# Side-chain changes in a minibinder against a Paenibacillus thioredoxin domain-containing protein

The target was a thioredoxin domain-containing protein from Paenibacillus.

Target sequence: MQSPVKKELPDFLKPQNHWMIGDYLPNITIDPQSSLKLYDLIDRYLIVAVVSTTCAPCLEAMEIVNEFIESFPGYRLVILIETDDETFERAKEAFHESALLYHVPDRVLVEELKIFGYPWSYGINIEGQIIAHATCGVRRMFMNVVEPFHRFHREIR

Starting minibinder: MDLNEFEILFVYAEHMQDKFSKEQLKTFRDIAKEFFKENGMDFEEFYKSFDPDFYKFLEKILNQ

Computed backbone of the complex, before any changes:
């Protein structure tokens, strides 16, 4: 049950410097050593999960995302994590072996990807256009980001 | 505004709550109450699947 609400939100509730559905997520460099860019990982689509090891709700987000990767290994997903080098090595060990995990500075995630806050996620199509976005710290909301891409995985399982 | 849009707004407001004034928090509370009223929803039914920390934020804004 849902009614449309046409009332315009007050300015303080309008994200002023954030990407929205329909925008193109910037093709950031995610691994400077290899010059790997975000769009290099797109295969028909890409789910981008953004977390930080200094963010309390990100612990749940990492569990949600890792469980998803383990349960649904065919989905195209990358994890961008803000952390230090030592903690990043431990994070690599904690995530499922198939996880795509990259250490990205806070500045890039906040200033270029313009996340609403940690944790966050985007679902982007083959052109890098945002189809869905939400926190990945709440399981149902993360699954809403994944859902548009179920059509690429219509298999019995 | 549909349910998914409201959920994203709620997460944004929860993230930004420490930067909001008391009047801004009251304004958001009124928006949330109007959304629940227009959709025939109880806030507890809405947040059954949310993390308990989001439930605490909702209680804070609705009881103030």
């Amino acid at each position: 049950m849902q009614s449309p609400v046409k009332k315009e939100l007050p300015d303080f509730l309008k994200p002023q410097n954030h990407w929205m559905i329909g925008d193109y997520l910037p093709n950031i460099t995610i691994d400077p050593q290899s010059s790997l860019k975000l769009y290099d990982l797109i295969d028909r689509y890409l789910i981008v999960a953004v977390v930080s090891t200094t963010c309390a709700p990100c612990l749940e987000a990492m569990e949600i995302v890792n469980e998803f990767i383990e349960s649904f290994p065919g989905y195209r997903l990358v994890i961008l994590i803000e952390t230090d080098d030592e903690t990043f090595e431990r994070a690599k060990e904690a995530f499922h072996e198939s996880a795509l995990l990259y250490h990205v500075p806070d500045r890039v995630l906040v200033e270029e990807l313009k996340i609403f806050g940690y944790p966050w996620s985007y679902g982007i199509n083959i052109e890098g256009q945002i189809i869905a976005h939400a926190t990945c710290g709440v399981r149902r909301m993360f699954m809403n980001v994944v859902e548009p891409f179920h059509r690429f995985h219509r298999e019995i399982r | 505004m549909d349910l998914n849009e409201f959920e994203i707004l709620f997460v944004y407001a929860e993230h930004m709550q420490d930067k909001f004034s008391k009047e801004q928090l009251k304004t958001f509370r009124d928006i949330a109450k109007e959304f629940f009223k227009e959709n025939g929803m109880d806030f507890e039914e809405f947040y059954k699947s949310f993390d308990p920390d989001f439930y605490k934020f909702l209680e804070k804004i609705l009881n103030q």

All structures, and all verdicts on whether a change strengthened, weakened or maintained binding, came from computation rather than measurement.

## Y to L at position 47 and F to Y at position 50

The first variant changed Y to L at position 47 and F to Y at position 50, both in the binder's third helix, and came out ahead of the starting design in the prediction. Position 47 made no lasting target contact with either side chain. F50 had rested against target V138 and M141, whereas Y50 lay against P57, G137 and V138. Tyrosine keeps the aromatic ring and adds a hydroxyl, which may suit a spot that mixes nonpolar side chains with glycine backbone.

The whole binder also shifted. Its M1 reached target L9, its L3 met target M141 and its N4 formed a hydrogen bond to target H133, while the salt bridge from binder E7 to target R140 disappeared. Neither change could be credited alone. Both were carried forward in the template, the best design so far, on which later variants were built.

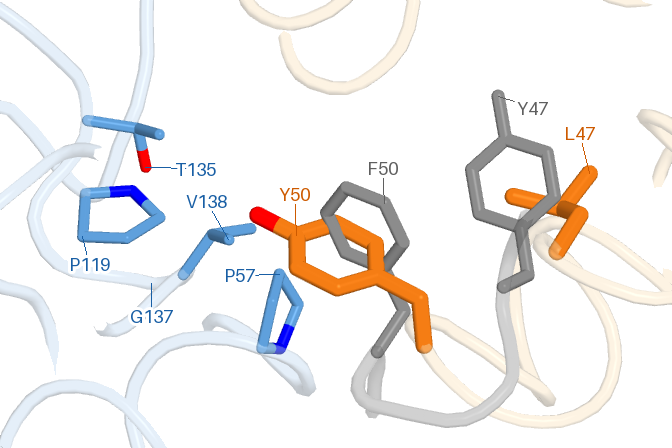
Y to L at position 47 and F to Y at position 50 near target P57, G137 and V138, with the old binder overlaid on the new pose, old side chains gray, new ones orange and target residues blue. Each close-up shows one of several predicted models, with close polar atoms joined by dashes; the text follows the consensus of the predictions, so the two can differ.

## L to E at position 3 and F to L at position 20

Changing L to E at position 3 together with F to L at position 20 gave a variant that ranked far worse, with no reliable placement on the target. In the template, L3 in the first helix touched target M141, and F20, in the following loop, lay against target F12 and L13. Glutamate would bring a charge beside methionine, and leucine would remove an aromatic face from a nonpolar patch. Either could have been responsible.

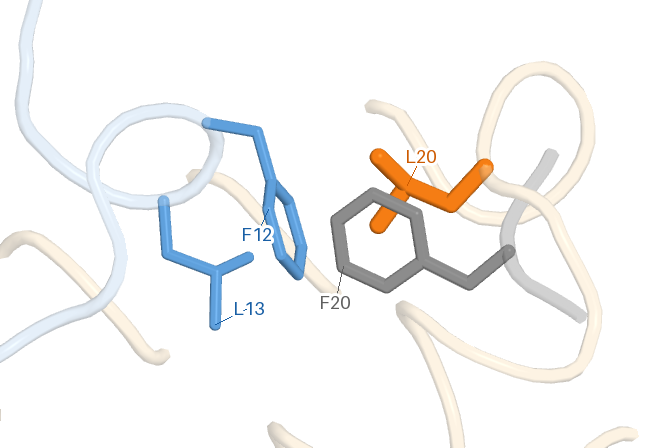
F to L at position 20, with target F12 and L13.

## N to H at position 4

With N changed to H at position 4, the variant ranked about level with the template. This first-helix asparagine had formed a hydrogen bond to target H133. Histidine kept such a bond and also set its ring against target W120 and H133. The added contact brought no clear predicted benefit, and the template kept N4.

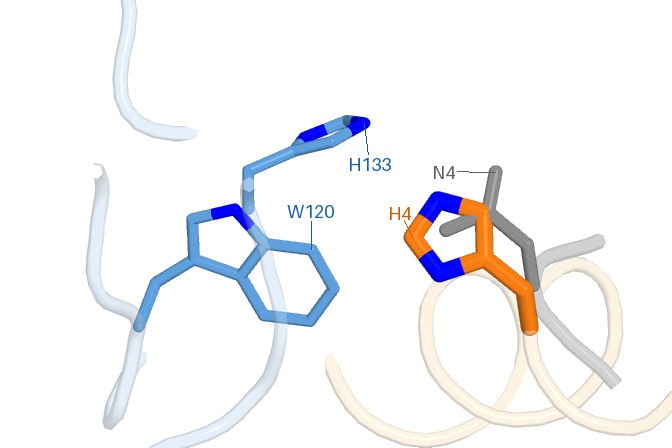
N to H at position 4, with target W120 and H133.

## V to N at position 11 and Y to W at position 12

The variant with V to N at position 11 and Y to W at position 12 fell far behind in the prediction, and its binding mode became uncertain. In the template's first helix, V11 nestled against target F116, G117, Y118 and W120, while Y12 lay along target L13, K14, P15 and F116. Asparagine would place a polar amide of a different shape among aromatic rings, and tryptophan might need more room than tyrosine. The two effects could not be separated.

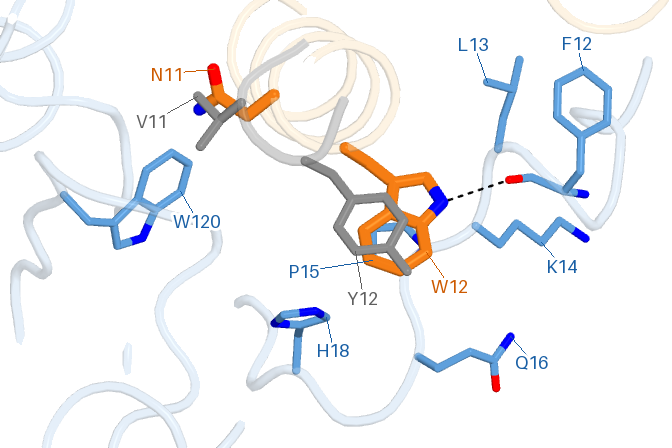
V to N at position 11 and Y to W at position 12, with target L13, K14, P15 and W120.

## V to A at position 11 and F to V at position 20

Pairing V to A at position 11 with F to V at position 20 also ranked far worse and yielded no dependable complex. Both changes shrank a contacting side chain: alanine offered less to the site between target F116 and W120, and valine had less reach toward target F12 and L13. Lost nonpolar contact was a plausible cause, though it could not be assigned to one position.

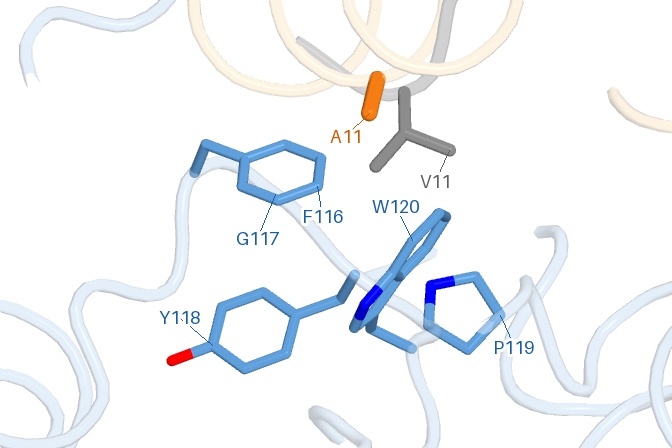
V to A at position 11, overlaid on the template's pose, with target F116, G117, Y118 and W120.

## A to V at position 13

A change from A to V at position 13 came out behind the template in the prediction. Both side chains at this first-helix position only grazed target L13, so the extra bulk added little contact. Binder N4 gained a hydrogen bond to the backbone of target H133, but binder F20 lost target L13 and binder I31 lost target P10. Valine, larger and less suited to a helix than alanine, may have nudged these neighbors off the target.

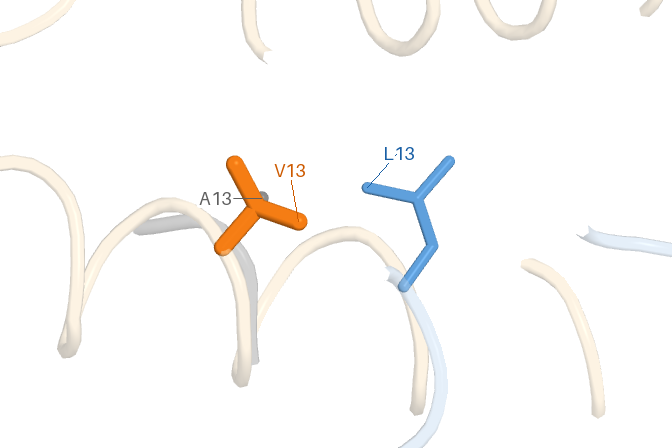
A to V at position 13, with target L13.

## F to L at position 20

On its own, F to L at position 20 ranked far worse, and the binder could not be placed with confidence. This one change was therefore enough to undo the predicted complex, leaving the effect of the earlier glutamate at position 3 unknown. Leucine is still hydrophobic, so the contact with target F12 and L13 probably depended on the length and flat face of phenylalanine. The variant containing valine here fitted the same reading.

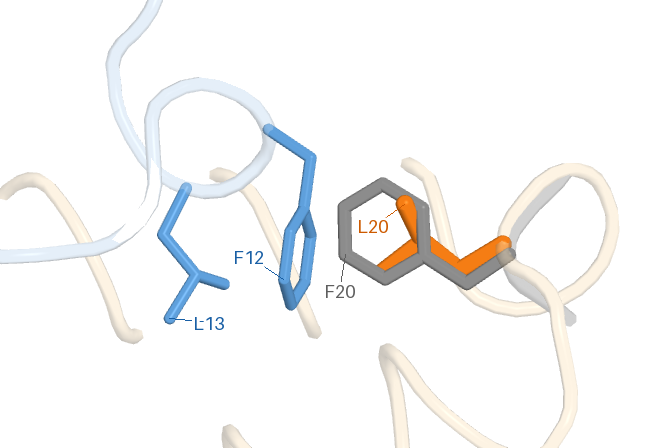
F to L at position 20, overlaid on the template's pose, with target F12 and L13.

## V to I at position 11 and D to E at position 51

Together, V to I at position 11 and D to E at position 51 put the variant far behind in the prediction, without a trustworthy pose. Each change added just one carbon. Isoleucine may have crowded the site formed by target F116, G117, Y118 and W120. However, D51, in the loop after the third helix, had touched target P57, and lengthening it could also have mattered.

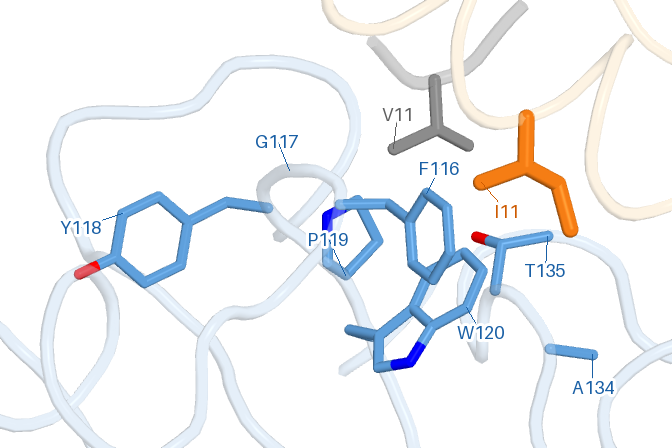
V to I at position 11, with target F116, G117, Y118 and W120.

## I to M at position 8

Changing I to M at position 8 ranked far worse and left the docking unresolved. I8, about a helical turn before V11, had fitted against target P15, F116 and W120. Methionine is similarly nonpolar but longer, unbranched and more flexible. The result suggested that these rings favored the compact shape of isoleucine.

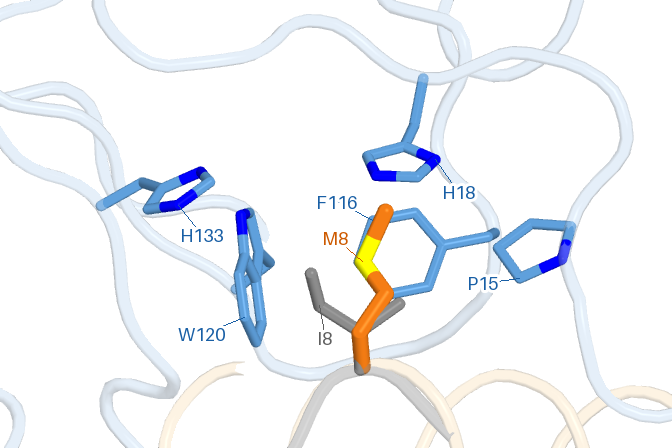
I to M at position 8, overlaid on the template's pose, with target P15, F116 and W120.

## Y to M at position 12 and Y to L at position 50

A variant combining Y to M at position 12 with Y to L at position 50 came out far behind, and the prediction gave no credible arrangement of the two chains. Y12 had covered target L13, K14, P15 and F116, and Y50 had covered target P57, G137 and V138. Each site gave up a ring that could lie flat against a proline. That loss may explain the result, but neither change was tested alone.

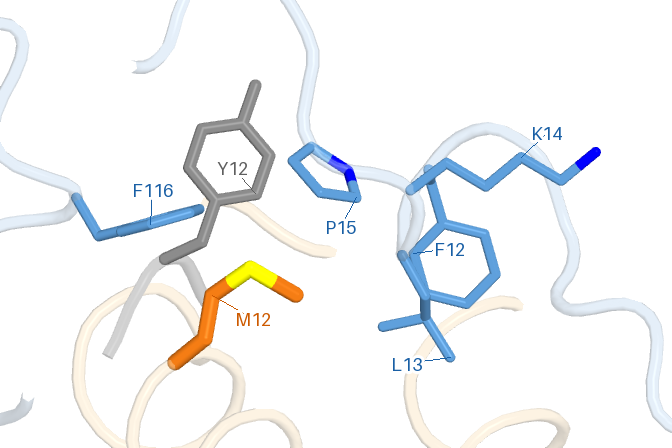
Y to M at position 12, with target L13, K14, P15 and F116.

## V to L at position 11

The single change of V to L at position 11 ranked far worse, again with no reliable docking. Leucine is larger than valine and branches one carbon farther from the backbone. The space against target F116, G117, Y118 and W120 thus appeared to select for size and shape beyond simple hydrophobicity. The earlier variants containing asparagine, alanine or isoleucine here were consistent with that inference, although each carried a second change.

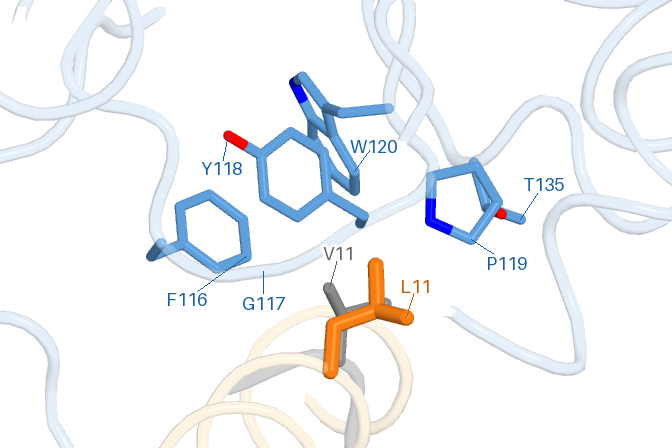
V to L at position 11, with target F116, G117, Y118 and W120.

## I to V at position 31

With I to V at position 31, the prediction was essentially unchanged. I31, in the second helix, had leaned on target L9 and P10, whereas the shorter valine only brushed target L9 and L13. Binder H15 also lost contact with target Y118. These contacts seemed to contribute little, but with no gain, the template retained I31.

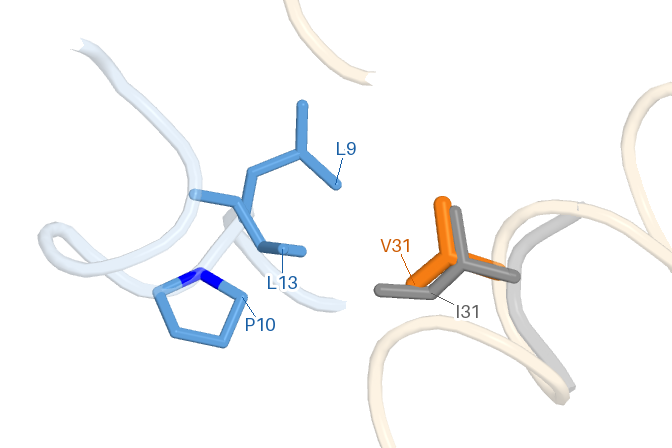
I to V at position 31, with target L9, P10 and L13.

## H to L at position 15

Replacing H with L at position 15 left the variant far behind in the prediction, with its position on the target in doubt. H15, late in the first helix, had lain against target F116, G117 and Y118. In the starting design it had also formed a hydrogen bond to the backbone of F116. A flat, polar ring may suit this loop backbone better than a branched hydrocarbon that cannot form such bonds.

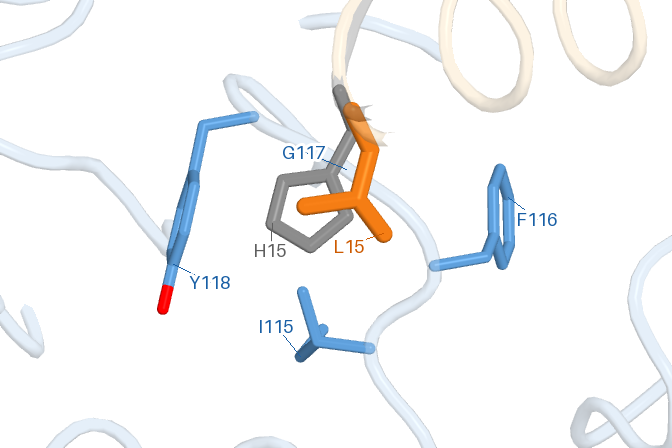
H to L at position 15, overlaid on the template's pose, with target F116, G117 and Y118.

## E to F at position 7

The variant that changed E to F at position 7 ranked far better. In the template, this first-helix glutamate lay against target W120 and A134, without the salt bridge it had made in the starting design. Phenylalanine kept the contact with W120 and extended to target T135, V138 and M141. The likely benefit was that a broad hydrophobic ring replaced an unpaired charge on a mostly nonpolar surface.

Nearby, binder N4 moved its hydrogen bond to the backbone of target H133 and gained contact with target A134 and M141. Binder M1 lost target L9, and binder H15 lost target Y118, but these losses did not offset the predicted gain. This variant became the template.

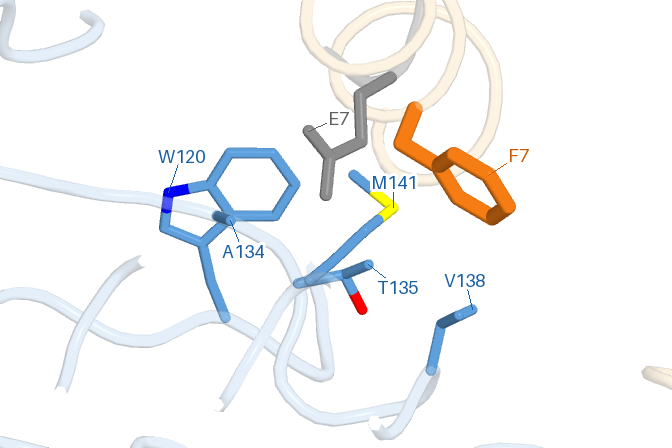
E to F at position 7, with target W120, A134, T135, V138 and M141.

## V to T at position 11

On the template containing F7, V to T at position 11 ranked about the same. Threonine preserved the contacts with target F116, G117, Y118 and W120. It has nearly the size and branching of valine, with a hydroxyl in place of one methyl group. This supported the idea that shape mattered more than strict hydrophobicity here, although the other replacements had been tested without F7. V11 stayed in the template.

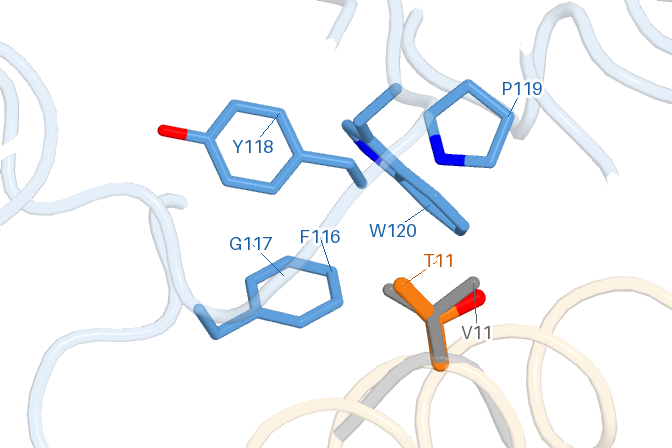
V to T at position 11, with target F116, G117, Y118 and W120.

## I to V at position 31 and Y to K at position 50

Combining I to V at position 31 with Y to K at position 50 came out far behind in the prediction. V31 kept contact with target L9 but not P10. K50 formed a salt bridge with target E60 and gave up the tyrosine's contacts with target P57, G137 and V138. Since V31 alone had been neutral on the previous template, lysine was the likelier cause. An ion pair at the protein surface was probably a poor substitute for the ring's contacts.

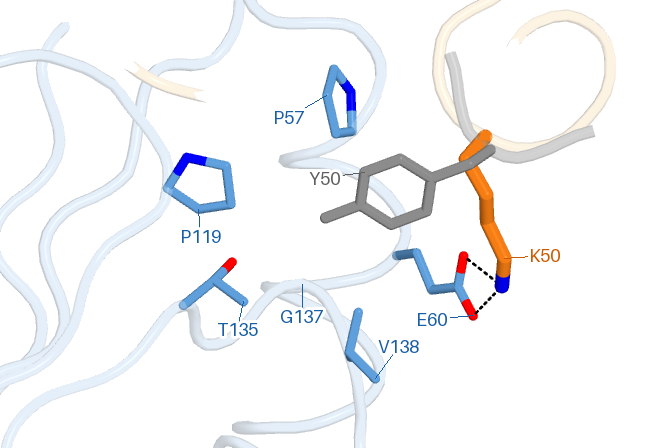
Y to K at position 50, with target P57, E60, G137 and V138.

## The resulting design

The best design carried E to F at position 7, Y to L at position 47 and F to Y at position 50. It ranked far better than the starting design, and its interface was predicted with confidence.

Final sequence: MDLNEFFILFVYAEHMQDKFSKEQLKTFRDIAKEFFKENGMDFEEFLKSYDPDFYKFLEKILNQ

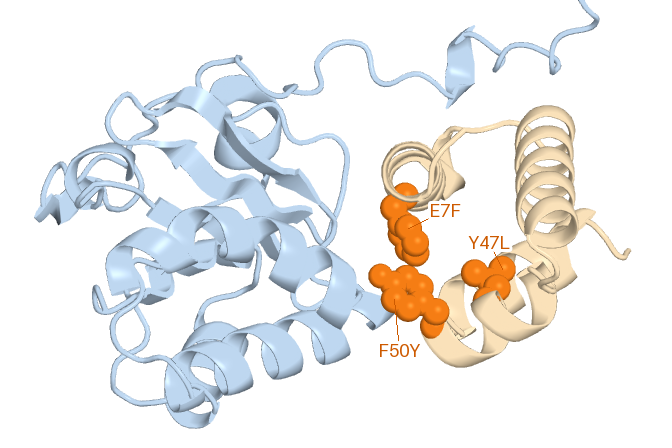
The whole final complex, with the target pale blue, the binder pale orange and side chains that differ from the start shown as orange spheres.

## What the predictions favored against this target

The predictions favored a closely fitted, mostly nonpolar first helix laid against target F116 and W120. Binder position 7 did best with an aromatic ring reaching target W120, V138 and M141. Position 8 favored compact isoleucine, position 11 a small branched side chain such as valine or threonine, and position 15 histidine over leucine beside target F116 and G117.

On the flanks, the predictions favored phenylalanine at binder position 20 against target F12 and L13. They also supported keeping tyrosine at position 12 against target P15 and at position 50 against target P57 and V138, though those positions were only changed in pairs. Position 4 accepted asparagine or histidine near target H133, and position 31 accepted isoleucine or valine.

The predictions argued against adding bulk at binder positions 11 and 13, putting a flexible chain at position 8, shrinking the ring at position 20, or exchanging the ring at position 50 for a salt bridge. Even swaps between similar hydrophobic residues often ranked far worse, while the clearest gain from a single change came from replacing an unpaired charge with a ring that matched the nonpolar surface beneath it.